A leucine on a strand of the target, a PqqD family protein from Streptomyces, lies at the heart of the site considered here. An isoleucine, an alanine and a tyrosine extend it into a largely nonpolar patch, bordered by charged residues and a glycine-rich loop. An 85-residue minibinder covers the patch with its second and third helices. All structures and binding outcomes described here are computed predictions, with no experimental measurement behind them.

Target sequence: MPLLQLTERTAFDPADGAGILLGGSQGDYFELNPVATLMLQAALRYDTAEEAVSHLRERIDASEDTLREGLADLTAQLAEKRLAEPGRTPTSSS

Starting binder sequence: SNKTFKELKKEMRELKKAFRELVKELKKQRKSASGELKKEYSRFINILNFMIRVSEEEYGKEELDFFVGIHKKVYKWVKEFLKNN

Here is the predicted structure of the unmutated complex.
Amino acid sequence: MPLLQLTERTAFDPADGAGILLGGSQGDYFELNPVATLMLQAALRYDTAEEAVSHLRERIDASEDTLREGLADLTAQLAEKRLAEPGRTPTSSS
Amino acid sequence: SNKTFKELKKEMRELKKAFRELVKELKKQRKSASGELKKEYSRFINILNFMIRVSEEEYGKEELDFFVGIHKKVYKWVKEFLKNN
């Protein structure tokens, strides 16, 4: 289960250069800068922040803490726009 | 929107056709562009080609209406780019 999953009505193309998202609560298009595109690709692929950050460290000259904060910020922004949500399966308690 | 499913499908088919024409025009202008402008043409072509693929997916009525809206917004954006260059 990856860190993030796109919501049902969201389409993503990582594009050469800048990623494109189509969707969200109001139906819109969004362009991602190259760093955000790499972060989203990692969040859609890897199950843990540790794996995603390890992967991103090979491509982005930034500290581990900076990348963790960037991933968290990206997650919050995409969730706010209803483009993505955490991919973890909830425990049976709820 | 109060459009029927049949009307939305027709609208998306017309948008796909319109997007294909925009891609042709962008490629034509890109051939004579250089530097950052050439990259901008390529970026728009990538966006439009992606959205043509989206237009070819099968949707229910509400999802189709949703994506038709996005396609219309992008159509206006690209038309303005072409008009200003």

In the starting design, binder residues Phe50, Met51, Val54 and Ile70 surround that leucine, target Leu22. Each mutant carries one substitution in the binder and is compared with the baseline, the best design up to that point.

Ile70Lys alters a helix 3 residue that rests against target Leu22, Gly27 and Asp28. The mutant scores below the baseline, and Ile70 stays. No reliable binding pose emerges, so the lysine's contacts are unknown, but burying a charge beside the target's leucine is probably costly.

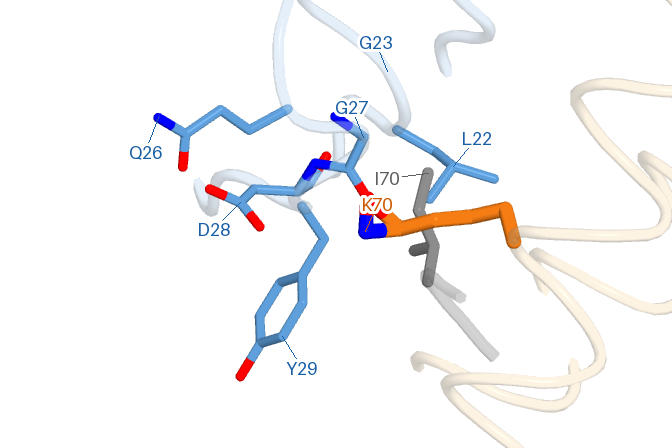
Ile70Lys near target Leu22, Gly27 and Asp28, with the old side chain in gray, the new one in orange and target residues in blue. These views use one predicted model apiece and draw its polar contacts as dashes; the text goes by what most predictions agree on, which may be fewer bonds.

Glu62Ala replaces a helix 3 glutamate that forms a salt bridge with target Arg9. Predicted affinity is lower, and the glutamate is retained. The mutant cannot be placed on the target with confidence. Alanine has no way to pair with arginine, which suggests that the salt bridge helps position this end of the helix.

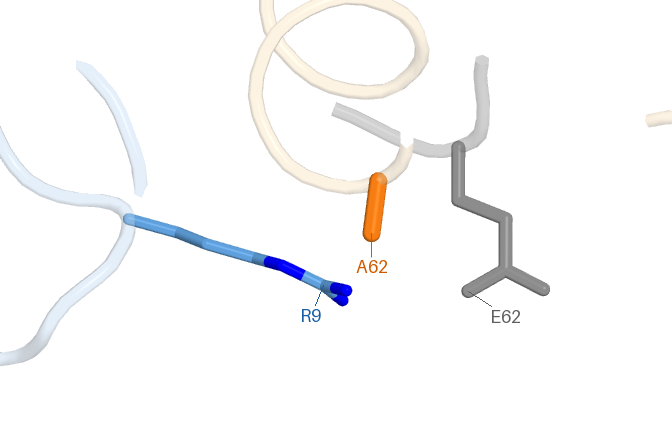
Glu62Ala, shown with target Arg9.

Phe66Glu exchanges the helix 3 ring that lies against target Arg9, Gly23 and Gly27 for an acid. The result is a large predicted loss, and the baseline stands. The bound arrangement is uncertain. Glycines leave their backbone open to a flat ring, and any attraction between glutamate and Arg9 seems a poor substitute for that packing.

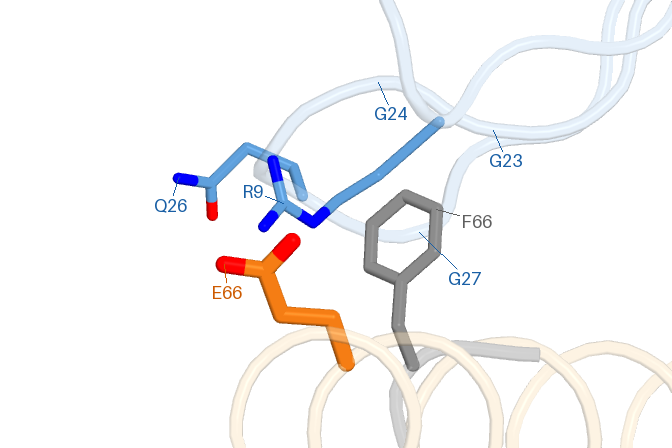
Phe66Glu beside target Arg9, Gly23 and Gly27.

Asn46Arg lengthens a helix 2 residue that only grazes target Asp13. This mutant scores above the starting design and becomes the baseline. The arginine forms a salt bridge with target Asp13, hydrogen bonds to the backbone of Asp13, Ala15 and Ala18, and leans on Ile20. Elsewhere, binder Arg43 gains contacts with target Tyr29 and Glu31, and binder Phe67 with target Thr10. Length and positive charge probably let arginine engage an acidic edge that asparagine hardly reaches.

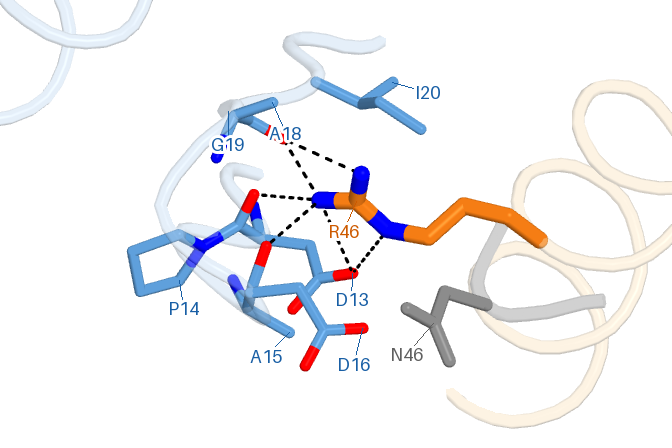
Asn46Arg with target Asp13, Ala15, Ala18 and Ile20.

Phe66Tyr adds a hydroxyl to the ring that covers target Arg9, Gly23 and Gly27. The substitution is computed to be unfavorable and is dropped. Tyrosine keeps those contacts and adds hydrogen bonds to the backbone of target Gly23 and Gly24, but binder Phe67 loses touch with target Thr10 and Leu22. Accommodating the hydroxyl may cost more in neighboring packing than the new bonds return.

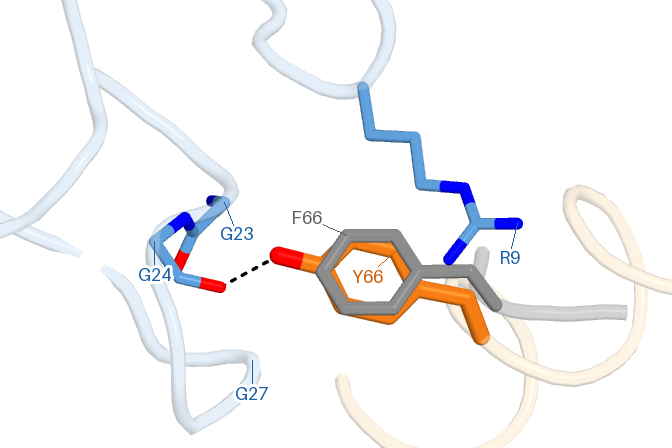
Phe66Tyr with target Arg9, Gly23, Gly24 and Gly27.

Val54Ile enlarges by one carbon a helix 2 side chain that touches target Leu22. Predicted affinity falls, so valine remains. The isoleucine meets target Ala11 instead of Leu22, and binder Phe67 also parts from that leucine. The space here appears too tight to take extra bulk without rearrangement.

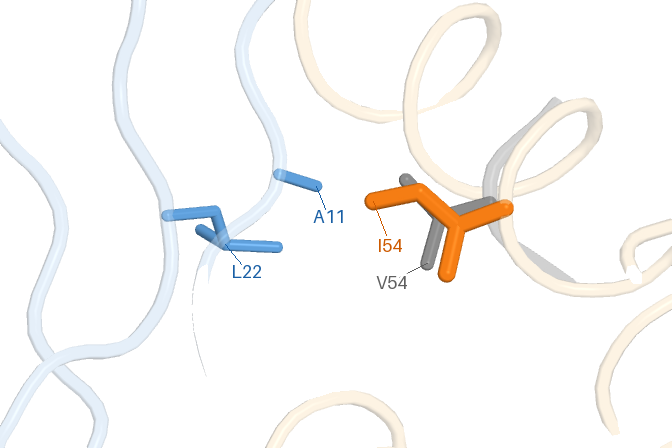
Val54Ile beside target Ala11 and Leu22.

Ile47Leu moves the branch point of a helix 2 side chain seated on target Ile20 and Tyr29. It brings a predicted gain and joins Asn46Arg in the baseline. Leucine keeps both partners. Binder Glu63 now touches target Glu8, while binder Arg43 gives up its hydrogen bond to target Tyr29 and its packing against Glu31. These contacts do not readily explain the gain, although leucine's greater preference for helices could contribute.

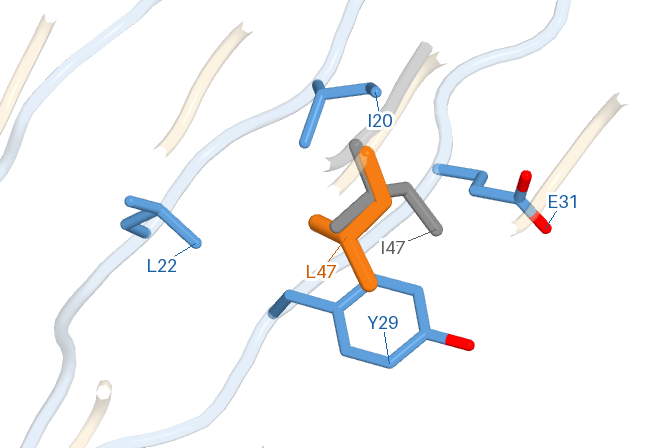
Ile47Leu among target Ile20, Leu22, Tyr29 and Glu31.

Phe50Ile replaces the helix 2 ring that spans target Ala11, Phe12, Asp13, Ile20 and Leu22. The mutant scores far below the baseline and is set aside. Its complex is too uncertain for contacts to be assigned. One possibility is that isoleucine, which branches next to the backbone, fits poorly where the helix crosses the target's strands.

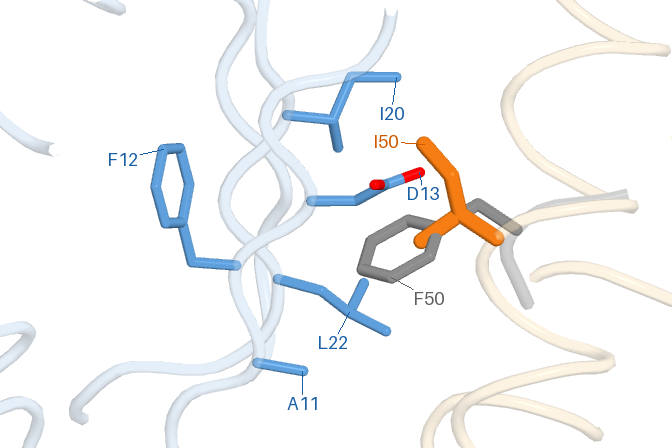
Phe50Ile against target Ala11, Phe12, Asp13, Ile20 and Leu22.

Arg43Asp reverses the charge of a helix 2 residue that, in this baseline, only brushes target Glu31. Predicted affinity is much lower, and Arg43 is kept. The aspartate makes no consistent contact with the target. Repulsion from Glu31 is a plausible cause, since charges act on each other without close packing.

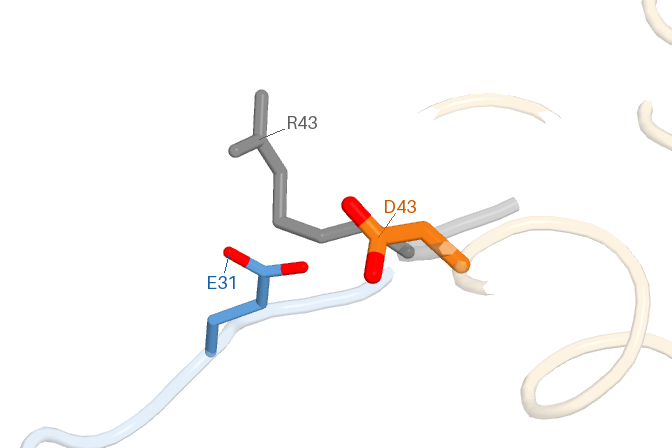
Arg43Asp, shown with target Glu31.

Val54Leu puts a longer side chain in place of the valine that contacts target Leu22. A large predicted loss follows, leaving the baseline as it is. Like isoleucine, leucine shifts to target Ala11. Binder Glu63 also loses its packing against target Glu8, as does binder Phe67 against target Thr10. Both larger residues fare worse than valine, which points to a size limit.

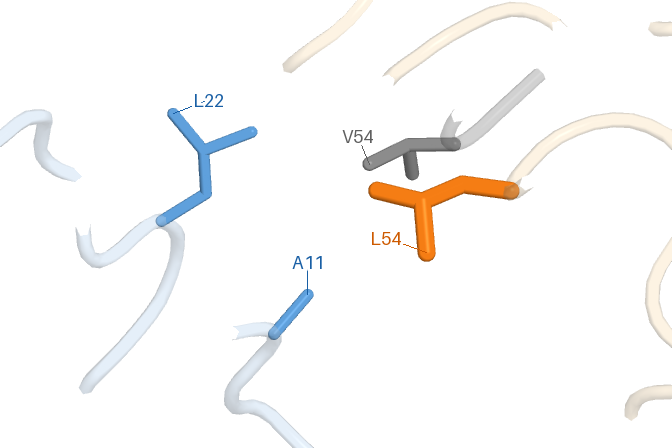
Val54Leu beside target Ala11 and Leu22.

Phe67Tyr adds a hydroxyl to a helix 3 ring nestled against target Arg9, Thr10, Ala11 and Leu22. It is computed to be strongly unfavorable, and phenylalanine stays. The tyrosine trades that packing for a hydrogen bond to the backbone of Arg9, and binder Glu63 no longer rests on target Glu8. The polar tip probably cannot be housed where the plain ring sits.

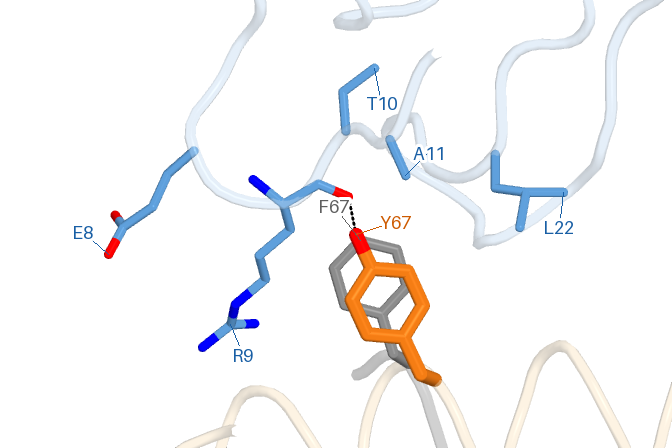
Phe67Tyr with target Arg9, Thr10, Ala11 and Leu22.

Glu63Val replaces a helix 3 glutamate that lies against target Glu8, bringing two negative charges together. Predicted affinity is higher, and the baseline becomes Asn46Arg/Ile47Leu/Glu63Val. Valine still touches Glu8 but carries no charge, so relief of repulsion is the likely benefit.

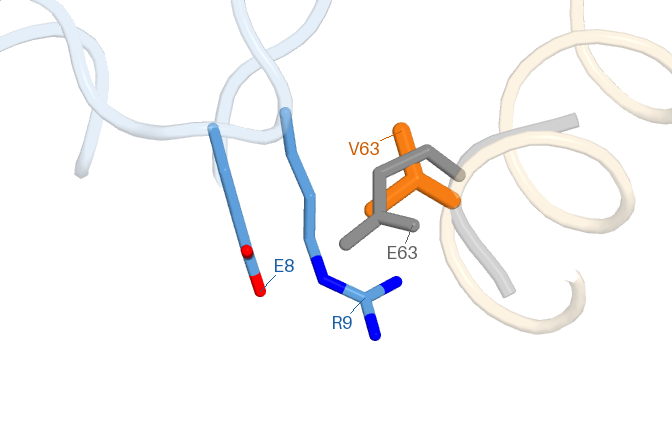
Glu63Val near target Glu8 and Arg9.

Trp77Glu swaps a bulky helix 3 aromatic, in contact with target Tyr29, for an acid. The mutant scores above the baseline, and the substitution is carried forward. Glutamate both lies against Tyr29 and hydrogen bonds to it, and binder Val74 also comes to rest on that tyrosine. Meanwhile, binder Arg46 loses its salt bridge with target Asp13, and binder Phe67 its contact with target Leu22. A better fit around Tyr29 may outweigh those losses.

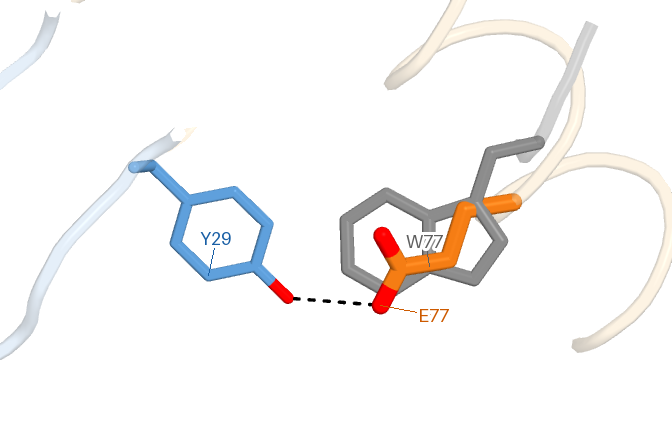
Trp77Glu, shown with target Tyr29.

Phe44Tyr modifies a helix 2 ring that makes only glancing contact with target Tyr29. Predicted affinity is essentially unchanged, and the substitution is not adopted. Tyrosine is just as marginal to the interface, so its hydroxyl presumably has little to add or disturb.

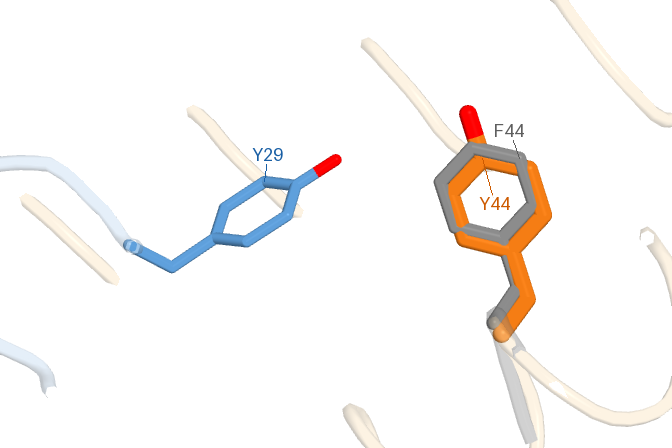
Phe44Tyr near target Tyr29.

Phe50Ala trims to a methyl group the side chain that covers target Ala11, Phe12, Asp13, Ile20 and Leu22. The mutant scores about level with the baseline, which keeps Phe50. Alanine reaches only Asp13 and Ile20, but binder Arg53 and Val54 gain packing against target Asp13 and Ala11, respectively. Neighbors may thus compensate around a small residue. The loss with isoleucine would then reflect its shape more than the missing ring, though the two mutants come from different baselines.

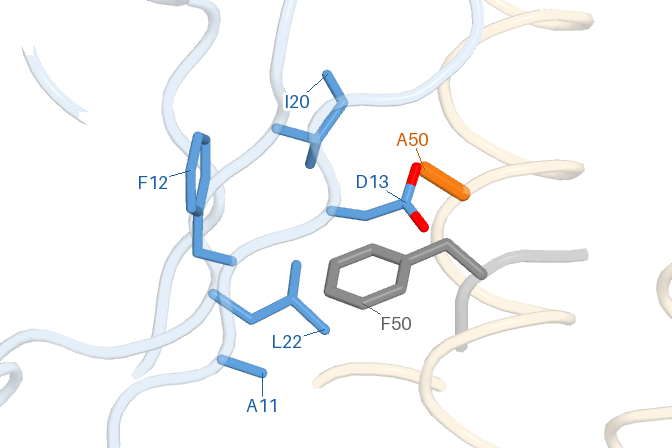
Phe50Ala against target Ala11, Phe12, Asp13, Ile20 and Leu22.

Arg43Trp replaces an arginine that now forms a salt bridge with target Glu31. The exchange is computed to be roughly neutral, and arginine remains. Tryptophan lies on target Tyr29 and Glu31 and hydrogen bonds to the latter, while binder Arg46 recovers its salt bridge with target Asp13. These contacts seem to offset the lost ion pair. Unlike aspartate, both arginine and tryptophan can donate a hydrogen bond to Glu31.

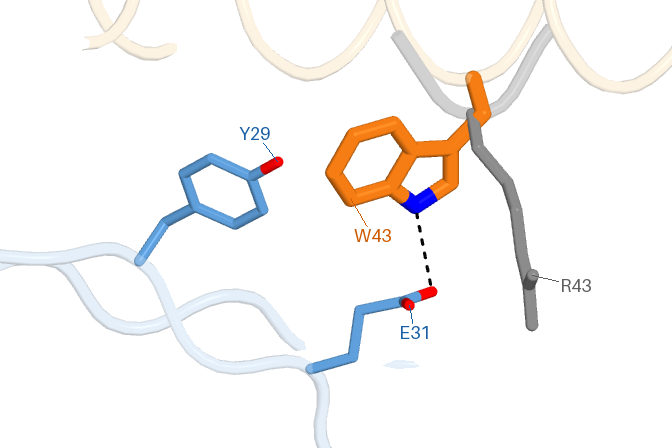
Arg43Trp with target Tyr29 and Glu31.

Tyr59Phe removes the hydroxyl from a binder loop residue that has no lasting contact with the target. There is no clear predicted gain or loss, so the baseline is unchanged. Phenylalanine likewise stays out of the interface, which probably accounts for the result.

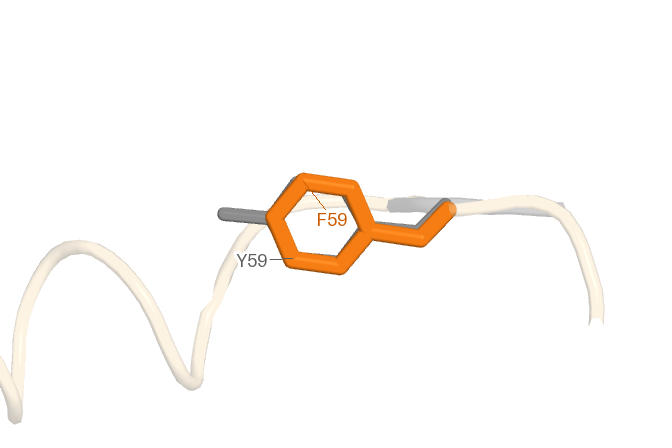
Tyr59Phe, with no target residue near enough to be drawn.

Leu47Arg introduces a charge at the helix 2 position that sits on target Ile20 and Tyr29. Predicted affinity is far lower, and leucine is retained. Arginine keeps only the contact with Tyr29. Binder Phe67 regains target Leu22, but binder Val54 and Val74 separate from target Leu22 and Tyr29, respectively, and binder Lys73 loses its hydrogen bond to the backbone of target Gly27. A long, charged side chain on this nonpolar patch appears to unsettle both helices.

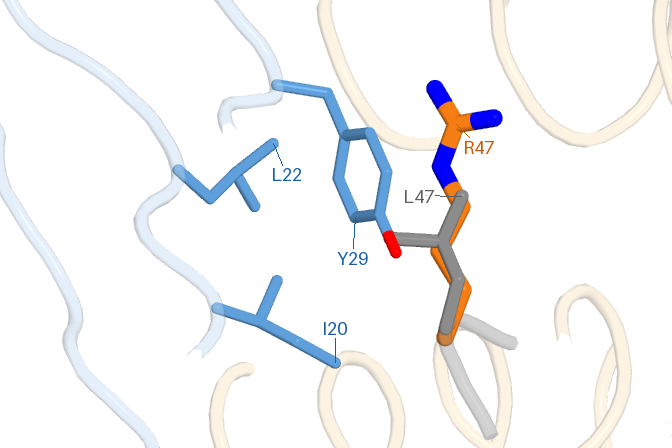
Leu47Arg among target Ile20, Leu22 and Tyr29.

The best design of the series is Asn46Arg/Ile47Leu/Glu63Val/Trp77Glu. It scores far above the starting design, and its interface is predicted with confidence.

Final binder sequence: SNKTFKELKKEMRELKKAFRELVKELKKQRKSASGELKKEYSRFIRLLNFMIRVSEEEYGKEVLDFFVGIHKKVYKEVKEFLKNN

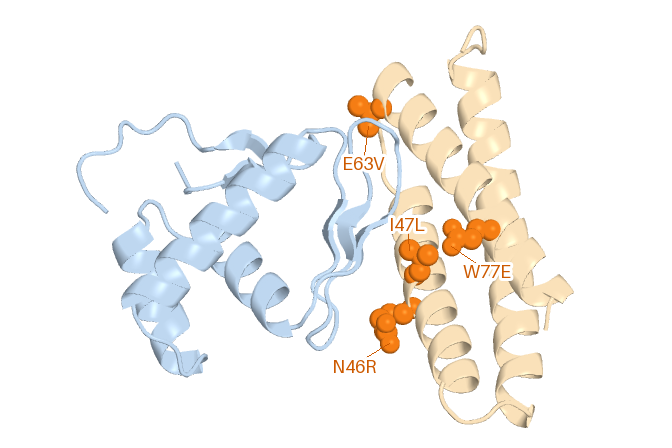
The whole final complex, with the target in pale blue, the binder in pale orange and the side chains of Asn46Arg/Ile47Leu/Glu63Val/Trp77Glu as orange spheres.

Against this target, the predictions favor a nonpolar, closely fitted center. On helix 2, that means leucine at binder position 47, over target Ile20 and Tyr29, and valine rather than a larger residue at 54, which joins binder Met51 on target Leu22. Binder Phe50 covers the strands broadly, yet alanine scores about as well there, whereas isoleucine is strongly disfavored. On helix 3, the preferred residues are isoleucine at 70, against target Leu22, and phenylalanine at 66 and 67, against target Arg9 and the nearby glycines or Ala11.

Around that center, the predictions favor side chains that complement the target's polar groups. The acidic edge at target Asp13 and Glu31 suits arginine at binder position 46 and arginine or tryptophan at 43. Uncharged valine at 63 is preferred opposite target Glu8, and glutamate at 77 offers target Tyr29 a hydrogen bond. Glutamate scores above alanine at 62, although its salt bridge with target Arg9 is not among the final contacts. Binder Arg53 and Lys73 pair with target Asp13 and Asp28, respectively, but no mutant tests them.

The predictions argue against charged residues at binder positions 47, 66 and 70, acids facing target Glu8 or Glu31, and extra bulk at position 54. They also disfavor tyrosine at 66 or 67, where new hydrogen bonds come at the expense of nonpolar packing.